The target is a SOUL heme-binding protein from Micrococcales, possibly a single domain of the full protein. The site considered here combines a helical surface bearing aromatic and polar side chains with several neighboring loops.

Target sequence: MTQVQKYEVVKSYKDFEVRDYAPFITVSTHESGNMLSAGNQAFRELANFIFGGNQESRQIPMTTPVTEVPVDDGFEVSFVMPHDMAMRDMPTPSGANLKIAEHPAVKMAAIRFSGTVGNNSFPNNEKKLKDLLLAQGIEFDPTPIYARYNAPTTPFFLRRNEVLLSLKA

The binder is a 63-residue minibinder built around two helices.

Starting sequence: QKFNRRALRKKLDQLEDNLKYGIKEIEERGLTKDNLTEEQKEDIEEWKEETKEHIEFFKERLQ

In silico complex, binder last:
Amino acid sequence: MTQVQKYEVVKSYKDFEVRDYAPFITVSTHESGNMLSAGNQAFRELANFIFGGNQESRQIPMTTPVTEVPVDDGFEVSFVMPHDMAMRDMPTPSGANLKIAEHPAVKMAAIRFSGTVGNNSFPNNEKKLKDLLLAQGIEFDPTPIYARYNAPTTPFFLRRNEVLLSLKA
Amino acid sequence: QKFNRRALRKKLDQLEDNLKYGIKEIEERGLTKDNLTEEQKEDIEEWKEETKEHIEFFKERLQ
Repeated sequence: MTQVQKYEVVKSYKDFEVRDYAPFITVSTHESGNMLSAGNQAFRELANFIFGGNQESRQIPMTTPVTEVPVDDGFEVSFVMPHDMAMRDMPTPSGANLKIAEHPAVKMAAIRFSGTVGNNSFPNNEKKLKDLLLAQGIEFDPTPIYARYNAPTTPFFLRRNEVLLSLKA
Repeated sequence: QKFNRRALRKKLDQLEDNLKYGIKEIEERGLTKDNLTEEQKEDIEEWKEETKEHIEFFKERLQ
């Protein structure tokens, strides 16, 4: 089973959850284009890194989700590192295009939906989540995180997709 | 760069099986173009394309 990014559900609403995410490490790259093309280009770079295309030739297990954050004219695409890895365990990227970053524990709201990237599902669910949070009086960082959960044996129509929004304190 | 060929082969085999099994599952559930919405048709085609792109990534590294 592919490891899932670690969190605890703090509160469940009808259409979304509030979660406490444990501290985590990402490896990320920026790619131009739409969500599909940026994701495919970034997959090549990020997958190279975790399958041994790094200076130490070390393999890192793949996890879920893969995240995409809209930036400028493209996306910052990230793999989340296994939760038991520390920064000192991270191998050195071979090129300058990858960024390794630590992230503190963070509270997020999450809305879950199915399907793929090509039908505006992510922007529509981003708006839905923002509207739900405003209705509850919950403050949030407006920058969305688009999360895709891929498992080798999961049919596409059962895939887990989410929009995440970081919450204020 | 030196890739872990055993891990690459394992992932490639899983993706090829997922593509074949997923197509057979769609057909066995009776999900044909006559009973699918346009959104569902797009989702199927995007899934096929994405899976094939990942397969090609692993095939390239195994040469």

Every structure and binding outcome described here is computed, not measured. Each step mutates the best design so far, called the incumbent, and compares the variant with it. The first incumbent is the starting design, which the prediction cannot place on the target with confidence.

The first step is F58->E, in the binder's second helix. Against the incumbent, this variant loses on predicted affinity. An aromatic ring gives way to a negative charge, but neither design has a reliable pose, so no contact can be blamed. The mutation is dropped.

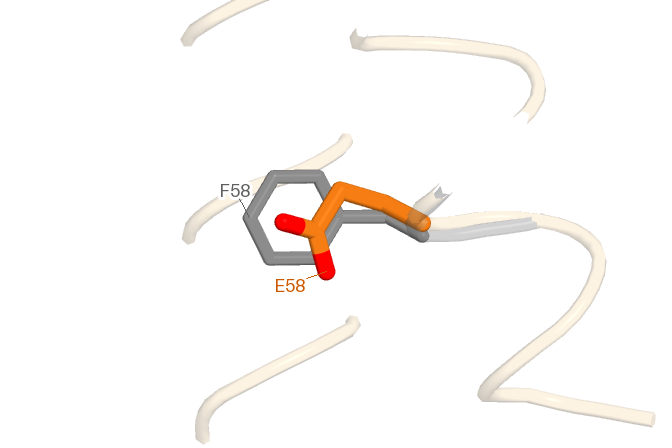
F58->E with the old binder laid onto the new pose and no target residue near enough to draw; close-ups show the old side chain in gray, the new in orange and target residues in blue. Each close-up shows one of several predicted models, with close polar atoms joined by dashes; the text goes by what most predictions agree on, which may be fewer bonds.

Model output for Q1->A + F58->E: impaired binding to the target. The same glutamate now comes with a shortened side chain at the binder's N-terminus, and the placement remains uncertain. Since F58->E already loses alone, this says little about Q1->A. Neither is kept.

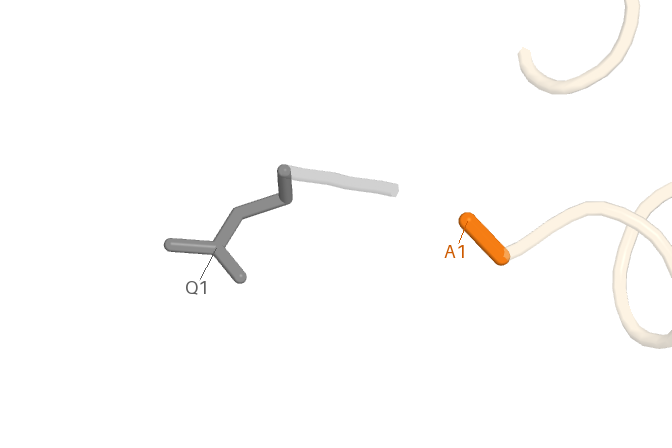
Q1->A with the old binder laid onto the new pose, where no target residue lies close enough to be drawn.

The predicted effect of K2->Y + E46->I on binding is about neutral. Charged residues in the binder's N-terminal loop and second helix become more hydrophobic ones, yet no trustworthy pose emerges. A tie between two uncertain models reveals little about either position, and the incumbent stays.

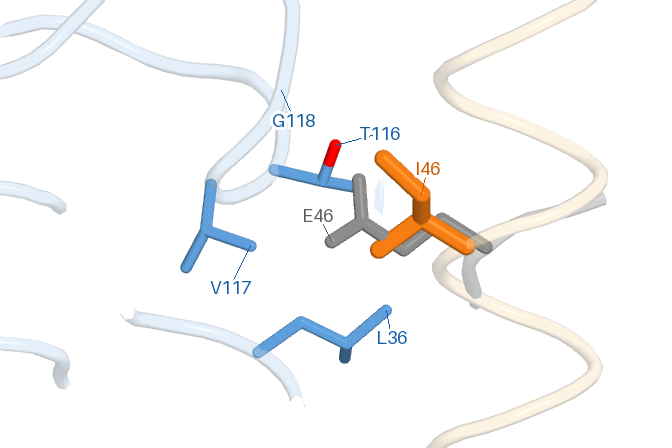
E46->I, shown with target residues L36, T116, V117 and G118.

F3->Q leaves the binder's modelled hold on the target looser than the incumbent's. A polar amide replaces a hydrophobic ring in the N-terminal loop. The loss of nonpolar surface may matter, but there are no dependable contacts to check that against. F3 is retained.

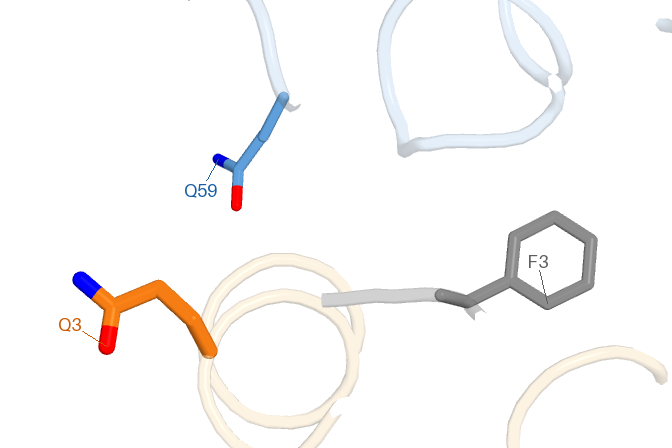
F3->Q with the old binder laid onto the new pose, shown with target Q59.

Let's talk about F58->L. It is predicted to hurt binding. Leucine preserves the hydrophobic character that glutamate removed, so hydrophobicity alone seems insufficient at this binder position. The pose is still unresolved, and the mutation is discarded.

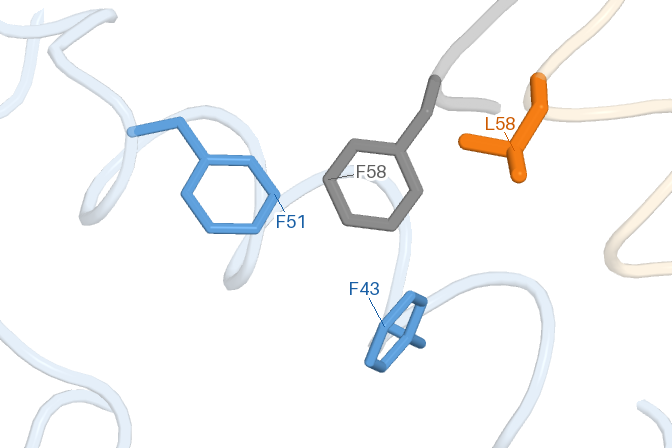
F58->L, shown with target F43 and F51.

Against the incumbent, the F58->I variant loses on computed affinity, again without a settled pose. One charged and two aliphatic replacements have now fared worse than phenylalanine. That suggests its size or flat ring is useful, although these models cannot show how. F58 stays.

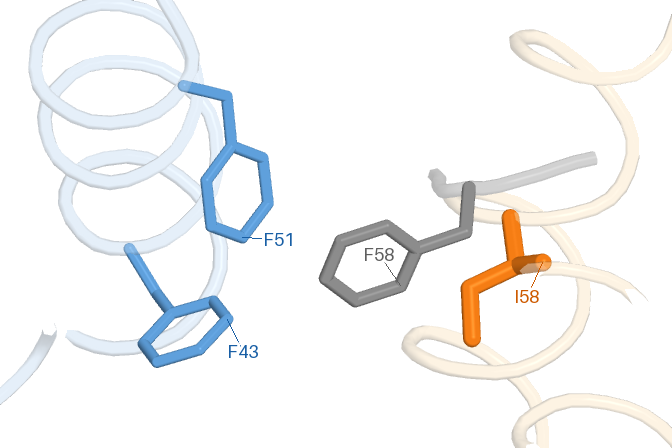
F58->I, shown with target F43 and F51.

Model output for Q1->Y + L8->V: weaker binding to the target. The binder gains a ring at its N-terminus, while its first helix receives a smaller side chain that is less suited to helices. The two effects cannot be separated, and the uncertain placement offers no explanation. Both mutations are dropped.

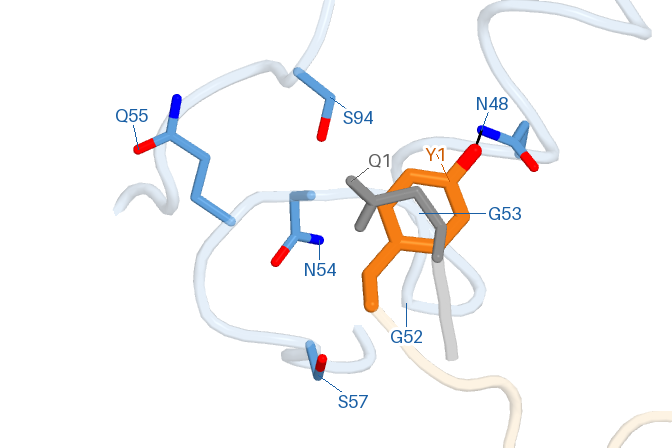
Q1->Y, shown with target N48, G52, G53, N54, Q55, S57 and S94.

The effect of W47->Y on predicted binding is strongly favorable. The binder now adopts a confident pose. From the second helix, Y47 lies against target T153, T154, P155 and F156 and forms a hydrogen bond to the backbone of T153.

Tyrosine suits such a stretch because its ring can cover proline and phenylalanine while its hydroxyl can pair with exposed backbone. The bulkier tryptophan may have been unable to do both, though it had no reliable pose for comparison. The W47->Y variant becomes the incumbent.

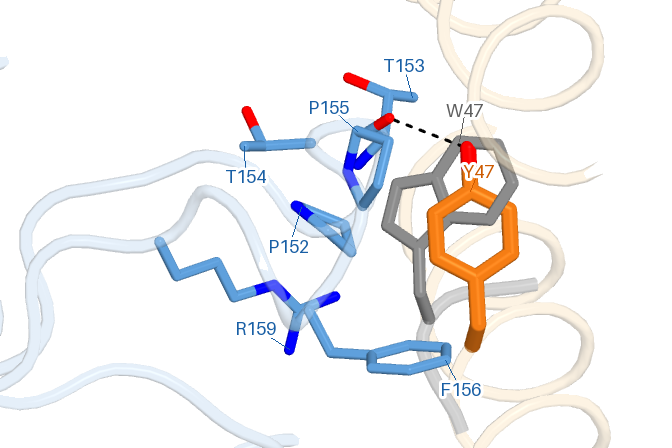
W47->Y, shown with target P152, T153, T154, P155, F156 and R159.

H54->T leaves the computed hold on the target far looser. In the incumbent, H54 of the second helix rests against both target F43 and P152, whereas the shorter threonine reaches only P152. A ring spanning the target's helix and loop therefore appears valuable.

The change also spreads. Binder Q1 and K2 lose their hydrogen bonds to target S94 and S57, and binder E53 no longer rests on N40. New contacts from binder L19 to target T153 and from binder E46 to target T116 evidently do not compensate. H54 is retained.

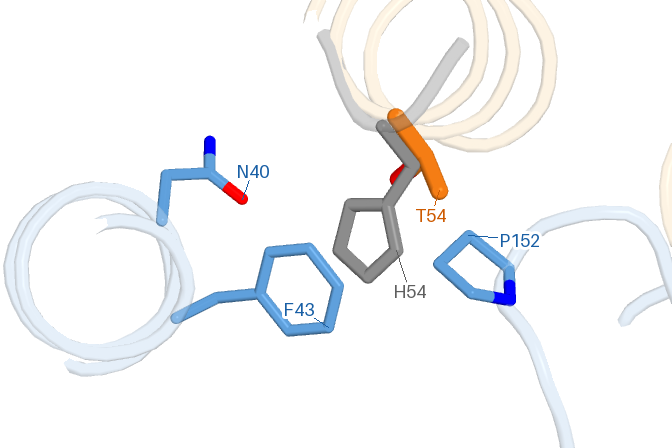
H54->T, shown with target N40, F43 and P152.

Let's talk about E53->Y. It helps binding in the model. The glutamate, in the second helix, touched and hydrogen-bonded to target N40. Tyrosine still lies against N40, extends onto R44 and forms a hydrogen bond to Q41. Its broad face plausibly covers more of this polar helix while preserving the ability to hydrogen-bond.

Nearby, binder T51 trades a hydrogen bond to the backbone of target P152 for packing against P152 and T153. E53->Y joins W47->Y in the incumbent.

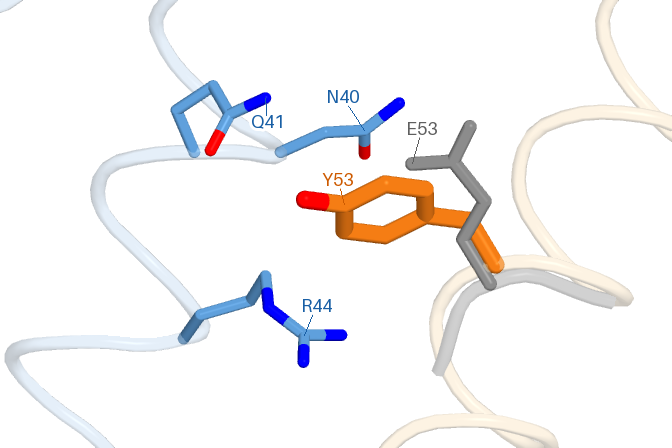
E53->Y, shown with target N40, Q41 and R44.

Against the incumbent, the Y53->Q variant loses on predicted affinity. Glutamine stays in touch with target N40 but gives up both the packing on R44 and the hydrogen bond to Q41. Since glutamine is uncharged and still falls short, the earlier gain probably owes something to tyrosine's ring and reach, beyond simply removing a negative charge. Y53 stays.

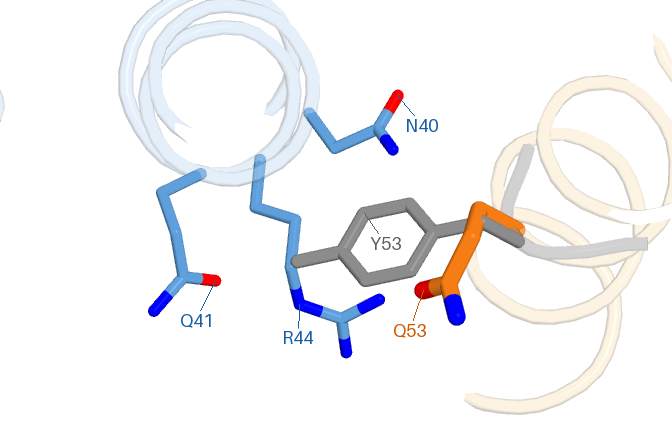
Y53->Q, shown with target N40, Q41 and R44.

Model output for E46->G + E60->S: severely impaired binding to the target. The variant can no longer be placed with confidence. In the incumbent, binder E46 lies against target L36, T116 and V117 and hydrogen-bonds to the backbone of V117 and G118. Farther along the same helix, E60 forms a salt bridge with target R44.

Glycine has no side chain to make those contacts and tends to destabilize helices, while serine cannot supply the charge. Either mutation, or both, could account for the loss. The glutamates are retained.

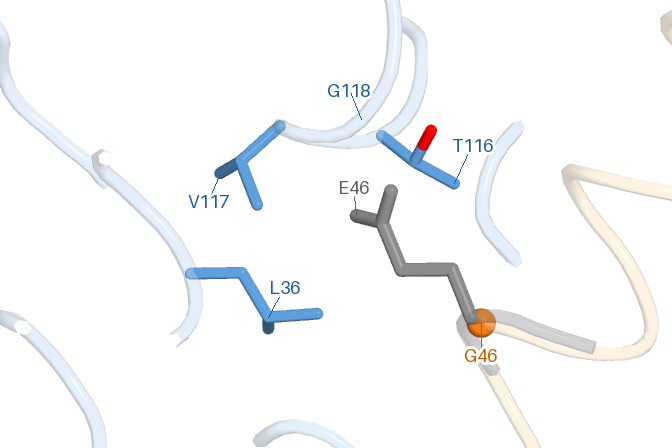
E46->G, shown with target L36, T116, V117 and G118.

The modelled effect of F57->L on binding is strongly detrimental. Binder F57, in the second helix, covers a patch formed by target F43, R44, A47 and N48. With leucine there, the pose as a whole becomes unreliable. The likely reason is that a smaller, branched side chain cannot fill the shallow space over A47 or meet F43 as a flat ring can. The mutation is dropped.

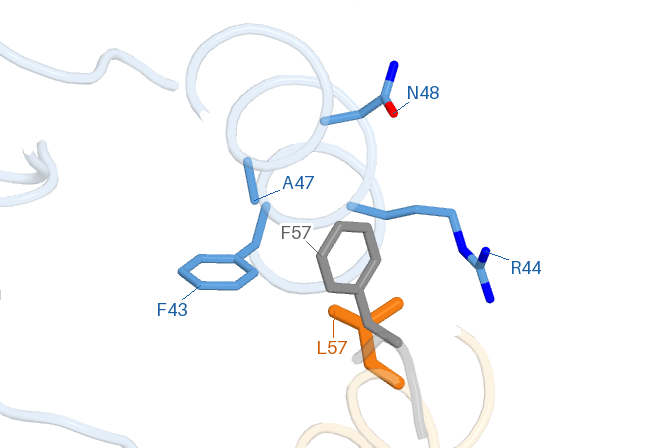
F57->L, shown with target F43, R44, A47 and N48.

L15->N + F58->I leaves the predicted hold on the target much looser. Here too the binder loses its defined placement. In the incumbent, L15 of the first helix touches target T153, and F58 sits against target F43 and F51.

That aromatic environment offers a possible reason why the earlier replacements of F58 fared poorly. Asparagine also makes position 15 polar, but its share of this loss is unknown, particularly as F58->I was already unfavorable in the starting design. Neither mutation is kept.

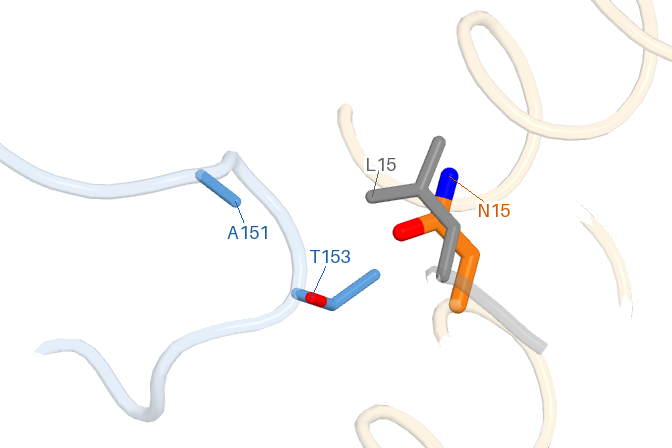
L15->N, shown with target A151 and T153.

Let's talk about F3->L + Y21->W. The pair is predicted to help binding. In the binder's N-terminal loop, F3 touched target N48, F51 and G53, while L3 settles against G52 instead. In the first helix, Y21 made no consistent contact, but W21 reaches target T154, P155 and L158.

Elsewhere, binder K11 gains contact with target M62 and binder L19 with T153, while binder R61 loses a hydrogen bond to N48. The large indole covering a mostly nonpolar patch is an appealing explanation, but neither mutation is tested alone, so the credit belongs to the pair. Both enter the incumbent.

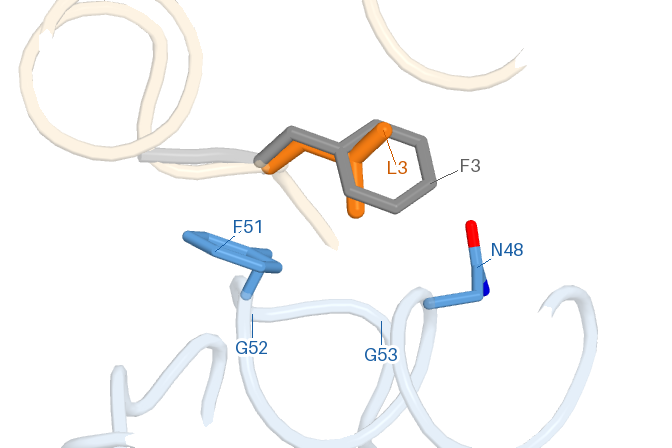
F3->L, shown with target N48, F51, G52 and G53.

Against the incumbent, the L15->K variant loses on modelled affinity. Leucine rested on target T153, whereas lysine touches A151 instead. Binder K11 and L19 also lose their contacts with target M62 and T153, and binder Y53 loses a hydrogen bond that the incumbent makes to the backbone of target N40.

A long, charged side chain may seat the first helix less well than a compact hydrophobic one. A preference for a nonpolar residue would also be consistent with the variant containing L15->N. L15 is retained.

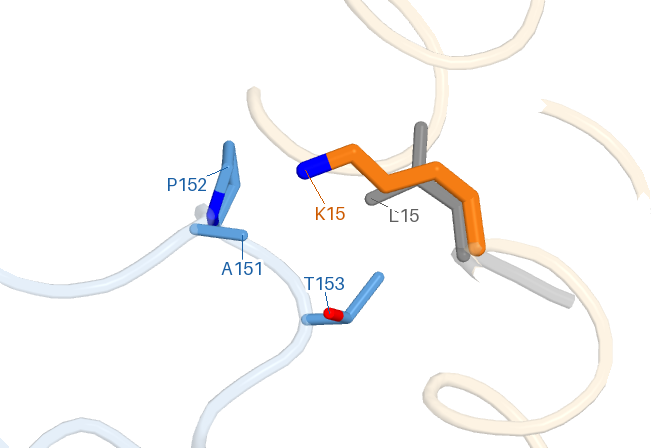
L15->K, shown with target A151, P152 and T153.

The best design overall carries F3->L + Y21->W + W47->Y + E53->Y. It has a confident predicted interface and is expected to bind far better than the starting design.

Final sequence: QKLNRRALRKKLDQLEDNLKWGIKEIEERGLTKDNLTEEQKEDIEEYKEETKYHIEFFKERLQ

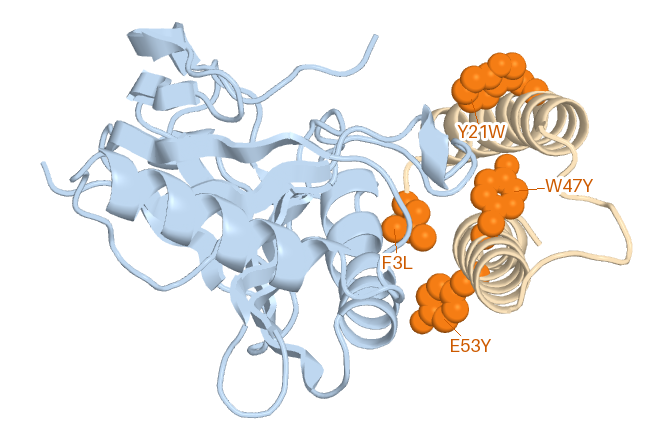
The final complex, with the target in pale blue, the binder in pale orange and the side chains that differ from the start as orange spheres.

For this target, the predictions favor a row of ring-bearing side chains along the binder's second helix. Position 47 does best with tyrosine, which covers target T153 to F156 and bonds to the backbone there. Tyrosine also suits position 53, over target N40 and R44. Histidine at 54 spans target F43 and P152, while phenylalanines at 57 and 58 cover the region around target F43, A47 and F51.

Acidic residues accompany these rings in the modelled interface. Binder E46 bonds to the backbone of target V117 and G118, and E60 pairs with R44, though their importance is tested only jointly. Binder E50 forms salt bridges with target R148 and R159 but is never varied. Outside that helix, the predictions favor leucine at 15 against target T153, and tryptophan at 21 over P155 and L158 in combination with leucine at 3.

The models argue against smaller, ringless side chains at 53, 54, 57 and 58, against lysine at 15, and against removing the glutamates at 46 and 60 together. Size alone is no guide, however: at position 47, tyrosine is predicted to serve far better than the larger tryptophan.